# Designing a minibinder for a phage head closure protein

Our target is a phage head closure protein, with this sequence: MNIGKMNSRIKIEVRTYAIVSGKKVYEPWEEYYNTWCEVLDLIGQEKYDAYNSKLENSLKFKCRLCLLLKNLAKDIRLKTIGKEYRIMFNEMFYNIVFIDTLGNSKTEIMFQAIAVG

We start from this minibinder: SIRALIRRLERMLAALNEGDFRKLNQEYDDAAHEVEQEGDEDTEENIEILEEANEESADPEAGRDFIREQIAEARAQLQ

Co-folded model of the target and the binder:
Amino acid sequence: MNIGKMNSRIKIEVRTYAIVSGKKVYEPWEEYYNTWCEVLDLIGQEKYDAYNSKLENSLKFKCRLCLLLKNLAKDIRLKTIGKEYRIMFNEMFYNIVFIDTLGNSKTEIMFQAIAVG
Amino acid sequence: SIRALIRRLERMLAALNEGDFRKLNQEYDDAAHEVEQEGDEDTEENIEILEEANEESADPEAGRDFIREQIAEARAQLQ
């Protein structure tokens, strides 16, 4: 890990929902975890691939792995019903579209997320 | 330093004793960040200890046992 690169702060939020008469009914967003990360823009070939898949406004967030992030990753990987996560960075919200385990790293995890407003 | 590692482990232990899982992970993240910023020769070793303390705390009793053991070992090295 490069010491000088995890200097951005993000907030991760979670909300729950229930299915009522075929519709999602959401509870308010709540703070899940705040952490340091390295924010990486898509560059070169990554931008081209994202453009072709319509994920042009994506960022990568590389974070130190911890139990809370392992639990979040498990929820997303298992498609746990009734929960949604989002990242807030620089007053913008991002939905997580991909989790890169970095070769099953024990120390780091990376989220690719797309801006939603 | 060994004393800094003890203080960092003590903060994680306190969070576990309070039953505050978010605080535990925040103390780990803060401690690891500080160790990396300091960049001392023992950085990698200290990060590994802190990471294992966080991982073992998936079972709070196991986490407390591990952290207490590491604190005791670190204190013995100060003798």
């Amino acid at each position: 890990m490069n010491i000088g690169k995890m200097n951005s702060r993000i907030k991760i939020e979670v909300r729950t929902y229930a299915i009522v008469s075929g519709k999602k009914v959401y509870e308010p967003w709540e703070e899940y975890y705040n952490t340091w990360c390295e924010v990486l823009d898509l560059i070169g070939q990554e931008k081209y691939d994202a453009y072709n898949s319509k994920l042009e406004n994506s960022l990568k967030f590389k974070c130190r792995l911890c139990l809370l992030l392992k639990n979040l990753a498990k929820d997303i990987r298992l498609k746990t019903i009734g929960k949604e996560y989002r990242i807030m960075f620089n007053e913008m919200f991002y939905n997580i579209v991909f989790i890169d385990t970095l070769g099953n790293s024990k120390t780091e995890i990376m989220f690719q997320a797309i801006a939603v407003g | 330093s060994i004393r800094a590692l003890i203080r960092r482990l003590e903060r994680m232990l306190a969070a576990l004793n309070e039953g505050d899982f978010r605080k535990l992970n925040q103390e780990y993240d803060d401690a690891a960040h500080e160790v990396e910023q300091e960049g001392d020769e023992d950085t990698e070793e200290n990060i590994e200890i802190l990471e294992e303390a966080n991982e073992e705390s998936a079972d709070p009793e196991a986490g407390r046992d591990f952290i207490r053991e590491q604190i005791a070992e670190a204190r013995a090295q100060l003798q």

Every structure and binding effect here is a computed prediction, and none has been measured.

## H to A at position 33

We begin by changing the binder's H to A at position 33, in helix 2, where the histidine rests against the target's W36. The mutant scores far below the starting design, so we keep histidine. The calculation can no longer place the binder reliably, which suggests that the ring helps seat it against W36.

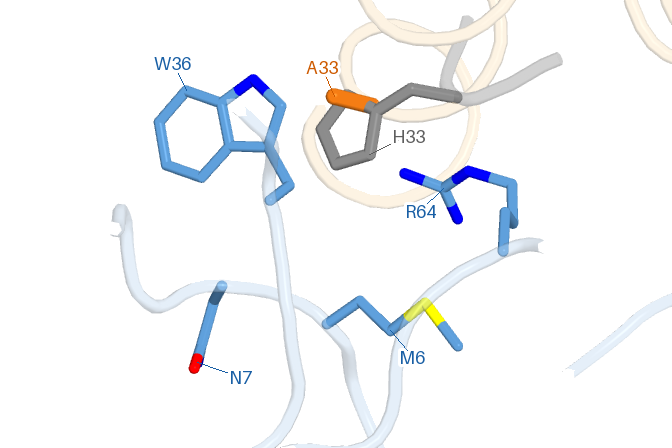
H to A at position 33, with the old side chain in gray, the new one in orange, and the target's M6, N7, W36 and R64 in blue. Here and below, any dashes link polar atoms that lie close in one sampled model; the description keeps to bonds found in a majority of the models.

## F to L at position 21

Now take F to L at position 21, where the phenylalanine in helix 2 touches the target's L67 and L68. This mutant ranks better and becomes the best design so far. Leucine keeps both contacts, though the binder's N54 stops leaning on L67. A smaller, branched side chain may fit the two target leucines more comfortably.

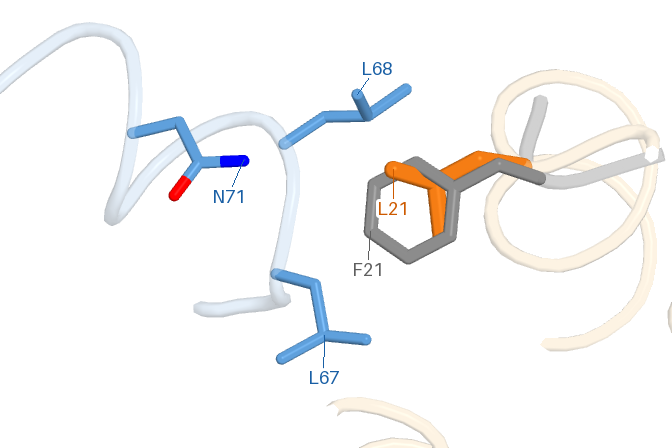
F to L at position 21, beside the target's L67, L68 and N71.

## Q to A at position 37

The binder's Q37, in helix 2, hydrogen-bonds to the target's N7. With Q to A at position 37, the ranking hardly moves, and we keep glutamine. The bond disappears, while the binder's Q26 and E36 pick up contacts with the target's N34 and I3, respectively. Either the bond matters little or these contacts compensate.

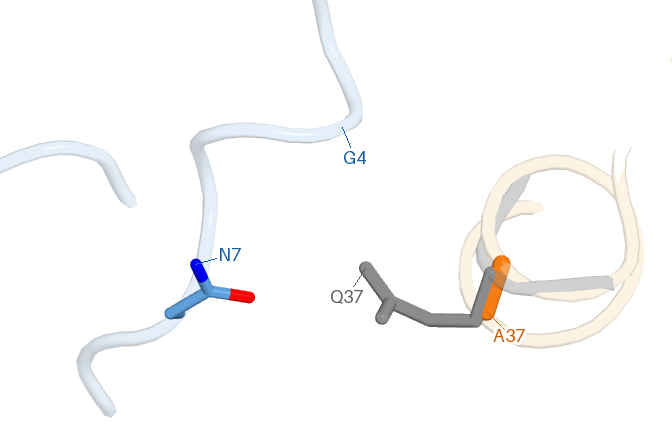
Q to A at position 37, with the target's G4 and N7.

## R to D at position 22

What about R to D at position 22? This helix 2 arginine forms a salt bridge with the target's E31 and lies against L68. The calculation strongly disfavors the mutant, and we discard it. No dependable bound arrangement emerges. Aspartate probably brings a repelling charge toward E31 while offering little nonpolar surface to L68.

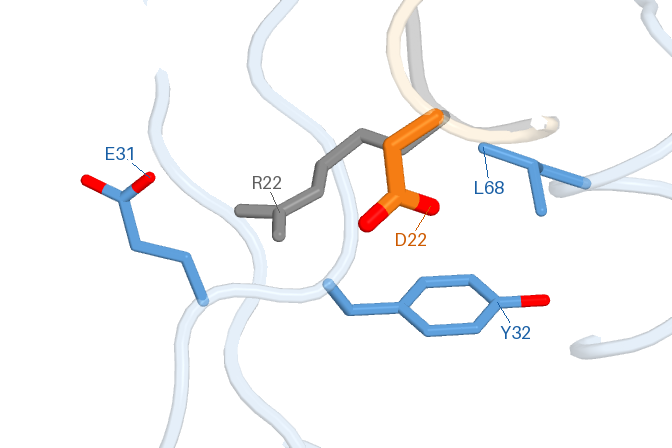
R to D at position 22, near the target's E31, Y32 and L68.

## A to V at position 32

Next is A to V at position 32, where the alanine in helix 2 sits against the target's R64. The mutant is predicted to bind far worse, so alanine stays. Valine still touches R64, so the contacts alone don't explain the drop. Its branched side chain may crowd the arginine, or suit the helix less well.

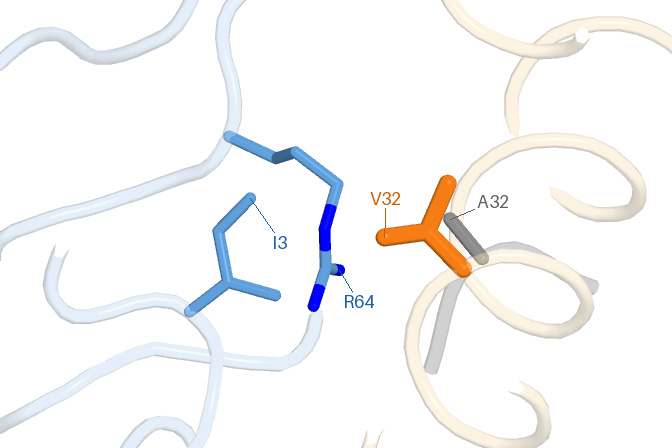
A to V at position 32, with the target's I3 and R64.

## D to G at position 42

We move to a binder loop for D to G at position 42, where the aspartate has no lasting contact with the target. The mutant scores about level with the best design so far and is not adopted. Glycine makes no lasting contact either, and the loop seems to tolerate its flexibility.

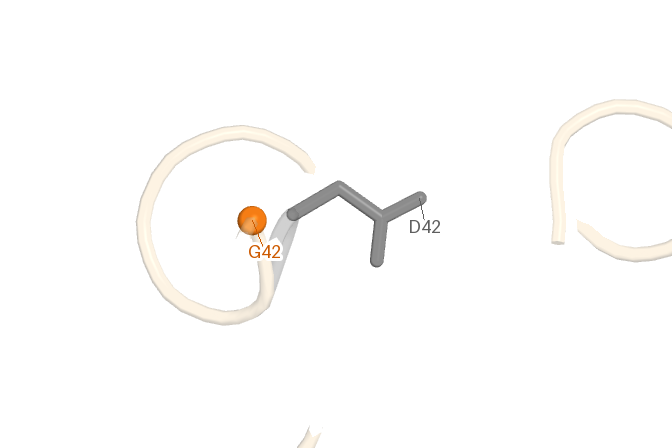
D to G at position 42, with no target residue close enough to draw.

## N to M at position 25

Back in helix 2, we change N to M at position 25. The asparagine nestles among the target's Y33, C66 and L68. It hydrogen-bonds to the backbone of L67 and L68, while its own backbone bonds to Y33. The mutant ranks far worse, and we set it aside.

Methionine touches all four residues but makes none of those bonds. Other contacts shift too: the binder's L21, for example, loses the target's L68. Nonpolar bulk appears to be a poor substitute for hydrogen bonding here.

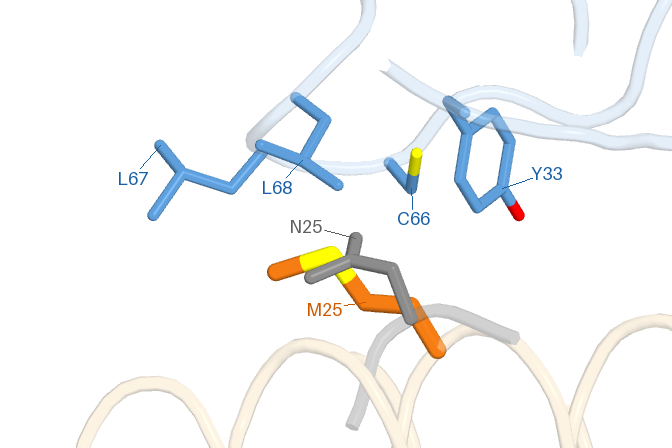
N to M at position 25, among the target's Y33, C66, L67 and L68.

## D to E at position 29

The binder's D29, in helix 2, forms salt bridges with the target's R9 and R64. It also hydrogen-bonds to T35 and the backbone of W36, and through its own backbone to R64. Changing D to E at position 29 gives a mutant that scores far below the best design so far, so aspartate remains.

Glutamate holds on to R9, T35 and W36 but loses R64, and the binder's H33 loses a hydrogen bond to the backbone of the target's M6. With the charge unchanged, the extra length probably upsets the geometry.

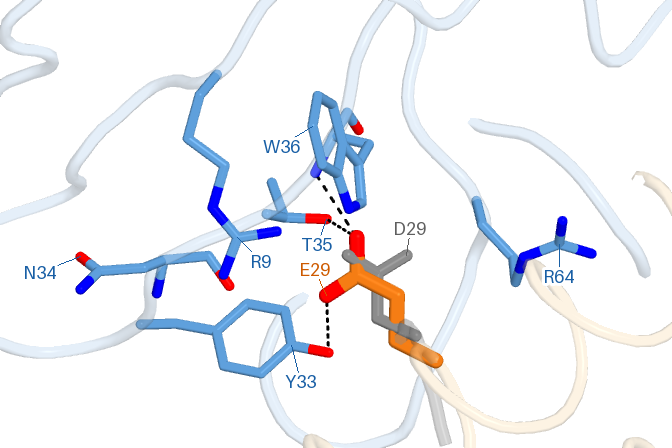
D to E at position 29, with target residues including R9, T35, W36 and R64.

## N to K at position 25

With N to K at position 25, we again replace the asparagine that bonds to the target's backbone at L67 and L68. Predicted binding is much worse, and we drop the change. The binder finds no convincing placement. Lysine is long and its charged tip cannot accept hydrogen bonds, so both shape and chemistry may be at fault.

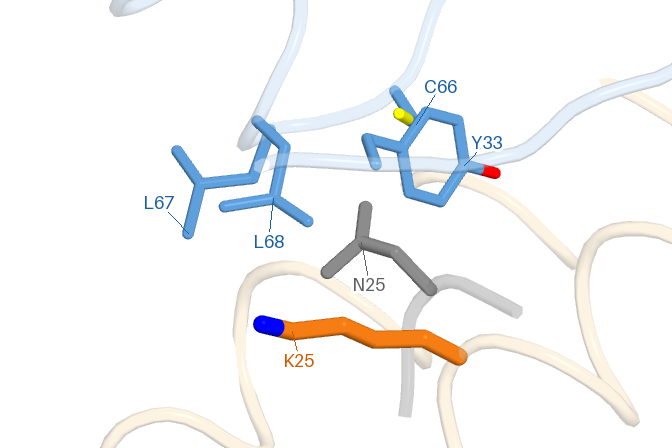
N to K at position 25, beside the target's Y33, C66, L67 and L68.

## R to L at position 22

Consider R to L at position 22, replacing the arginine that pairs with the target's E31 and touches L68. The calculation favors this mutant, and we carry it forward with L21. The salt bridge is gone, and leucine lies against the target's Y33. Nonpolar contact with that ring seems to be worth more than the charge pair.

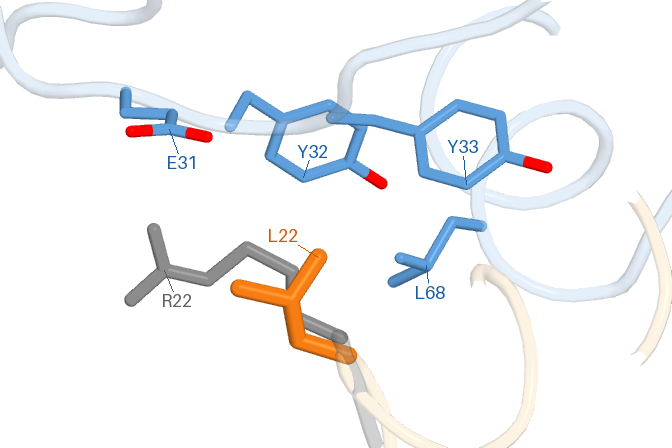
R to L at position 22, with the target's E31, Y32, Y33 and L68.

## L to Q at position 78

Over in helix 4, we change L to Q at position 78, where the leucine has no regular partner on the target. The ranking is essentially unchanged, and leucine stays. Glutamine finds no partner either, as we might expect away from the interface.

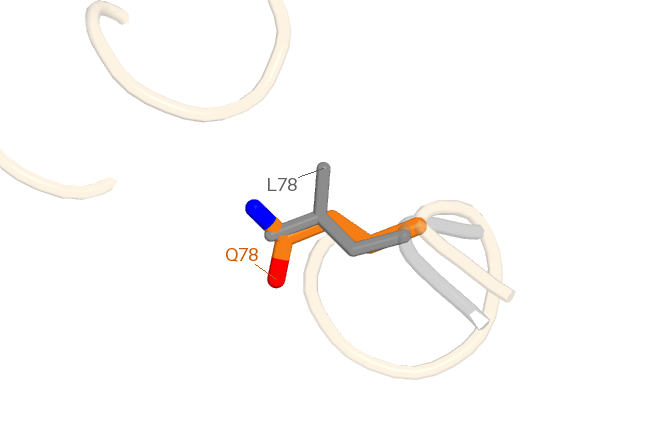
L to Q at position 78, with no target residue within drawing range.

## L to A at position 22

Now we change L to A at position 22, trimming the leucine that rests on the target's Y33. This mutant ranks far worse, so we retain leucine. Alanine only grazes the target's L68, and the binder's Q26 also loses contact with Y33. Together with the aspartate result, this suggests that the position needs a side chain with some nonpolar reach.

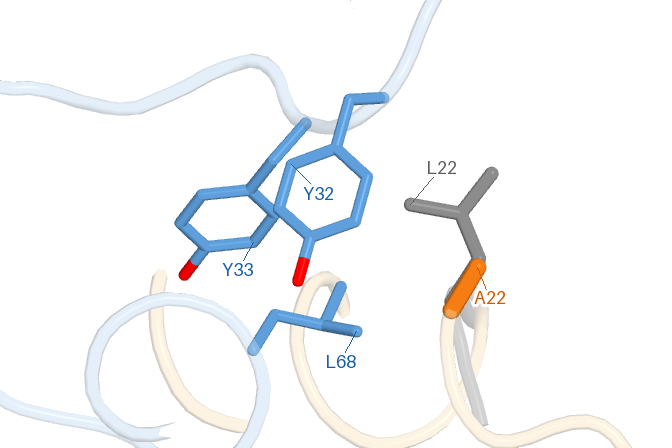
L to A at position 22, near the target's Y32, Y33 and L68.

## H to D at position 33

In the best design so far, H33 touches the target's W36 and hydrogen-bonds to the backbone of M6. We try H to D at position 33. The mutant is heavily disfavored by the calculation, and histidine stays. As with alanine, the binder's placement becomes uncertain, plausibly because neither replacement offers a ring to the tryptophan.

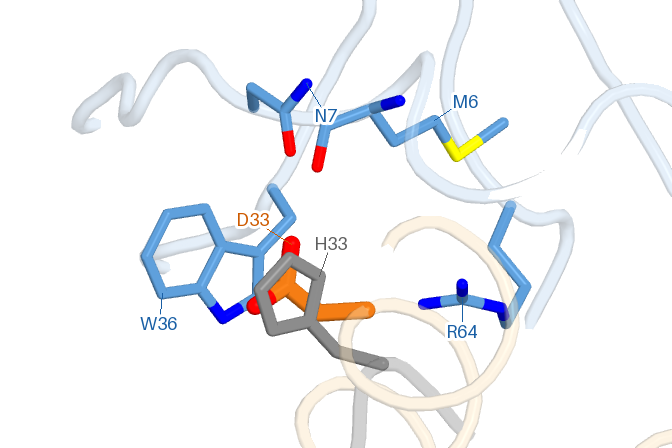
H to D at position 33, overlaid on the earlier design's pose, with the target's M6, N7, W36 and R64.

## E to D at position 36

One turn along helix 2, E to D at position 36 shortens a glutamate that forms a salt bridge with the target's R64. Predicted binding is about the same, and we keep glutamate. Aspartate preserves the bridge and touches the target's I3, while the binder's D29 loses its backbone bond to R64. Either acid seems able to serve here.

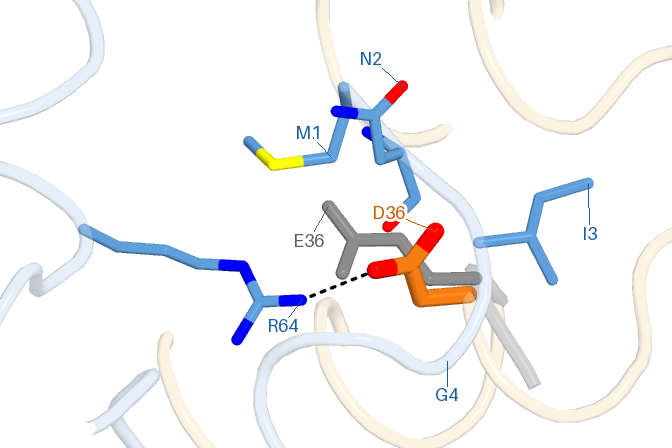
E to D at position 36, with target residues including I3, G4 and R64.

## D to Q at position 29

Next comes D to Q at position 29, a neutral amide in place of the acid between the target's R9 and R64. The mutant scores far below the best design so far and is discarded. Glutamine touches and hydrogen-bonds to the target's Y33 and R64, but both salt bridges vanish, along with the bonds to T35 and W36. Recalling glutamate, we can infer that this site needs both negative charge and a short side chain.

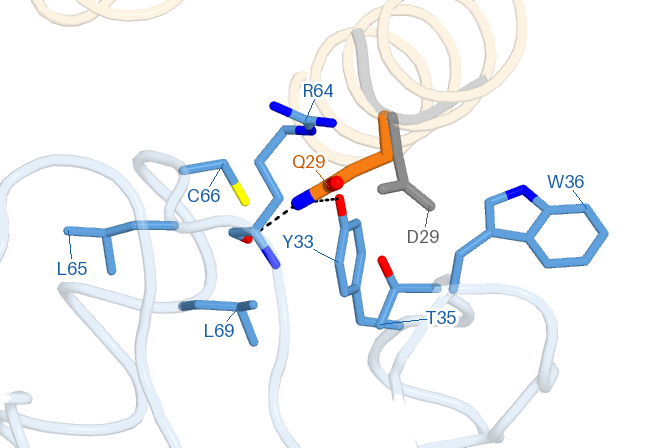
D to Q at position 29, with target residues including Y33, T35, W36 and R64.

## N to D at position 25

We change N to D at position 25, where the asparagine touches the target's Y33, C66 and L68 and bonds to the backbone of L67 and L68. This mutant is predicted to bind better, so D25 joins L21 and L22 in the best design so far.

Aspartate keeps the hydrogen bonds and also rests against L67. The binder's L22 gains the target's L68 and its E51 gains T107, although the binder's D29 and N54 each lose a hydrogen bond. Since L67 and L68 begin a target helix, a short, negative side chain probably suits their backbone NH groups, as methionine and lysine would not.

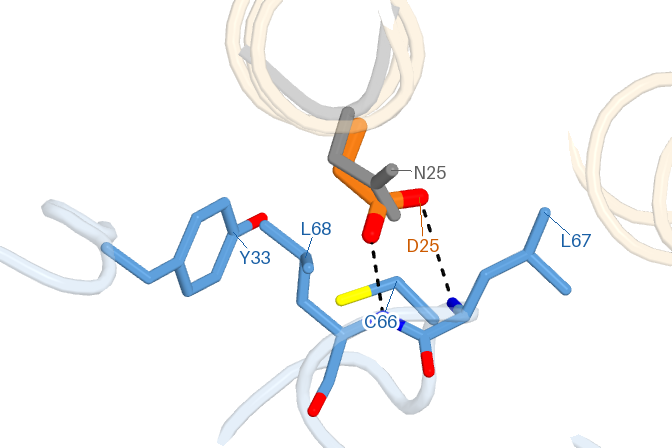
N to D at position 25, among the target's Y33, C66, L67 and L68.

## Q to E at position 26

Next door, we try Q to E at position 26, where the glutamine leans on the target's Y33. The calculation has no clear preference, so glutamine remains. Glutamate makes the same contact, which apparently depends little on charge.

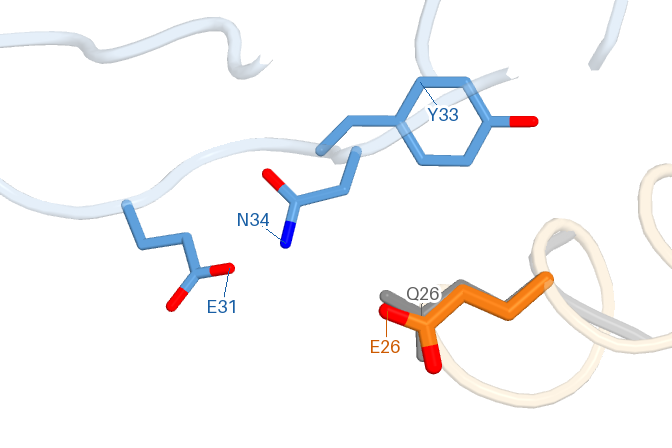
Q to E at position 26, beside the target's E31, Y33 and N34.

## I to A at position 47

In helix 3, I to A at position 47 replaces an isoleucine with no persistent target contact. The mutant ranks worse and is not kept. Alanine has no such contact either, yet the interface shifts. The binder's E36 gains the target's G4, but its L21 loses L67, its Y28 loses C66, and its D25 loses the bond to Y33. The isoleucine may support the binding helix from within the fold.

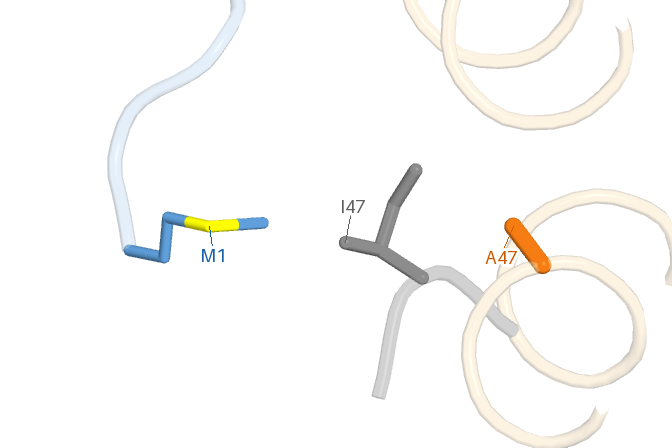
I to A at position 47, with the target's M1.

## A to R at position 58

Also in helix 3, we change A to R at position 58, where the alanine just brushes the target's L67. The mutant scores below the best design so far, so alanine stays. Arginine comes close to the target's K70, and the two positive charges probably repel. The binder's N54 gains a bond to the backbone of the target's L65, but the binder's L21, L22 and D25 each lose a contact.

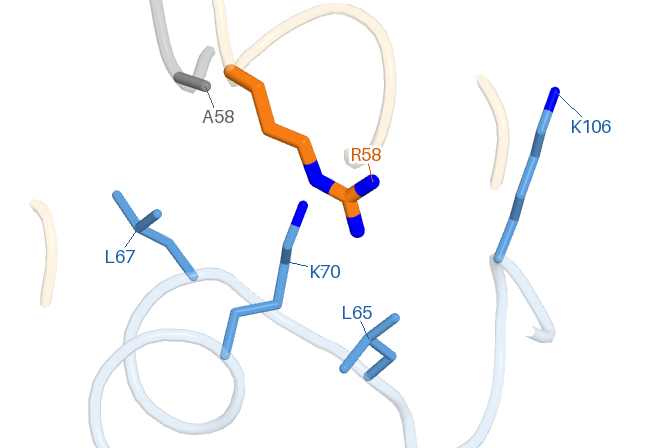
A to R at position 58, near the target's L65, L67, K70 and K106.

## What this target wants from a binder

The best design overall combines F to L at position 21, R to L at position 22 and N to D at position 25. It ranks far better than the start, and its interface is predicted with confidence.

Here is its sequence: SIRALIRRLERMLAALNEGDLLKLDQEYDDAAHEVEQEGDEDTEENIEILEEANEESADPEAGRDFIREQIAEARAQLQ

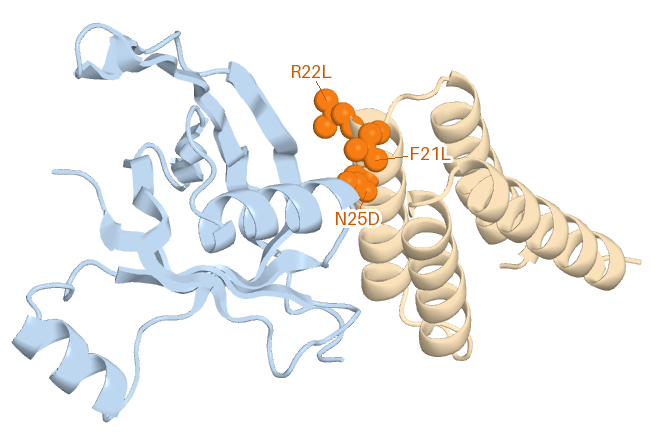
The whole final complex, with the target in pale blue, the binder in pale orange, and the side chains that differ from the start as orange spheres.

The predictions favor an interface carried by the binder's helix 2, with aspartate at position 25 to meet the target's backbone at L67 and L68, aspartate at 29 to bridge R9 and R64, and histidine at 33 to lie against W36. They also favor leucines at 21 and 22, covering the target's nonpolar patch of Y33, L67 and L68.

Beside the target's R64, they prefer a small alanine at binder position 32 and accept either acid at 36. The binder's Y28 touches the target's R64 and C66, but no mutant tests it. Positions 26, 37, 42 and 78 each tolerate the one change tried.

The calculation disfavors longer side chains at binder positions 25 and 29, short ones at 22, valine at 32 and loss of the ring at 33. It also argues against a positive charge at 58, near the target's K70, and against trimming the binder's I47, which seems to matter even without a lasting contact with the target.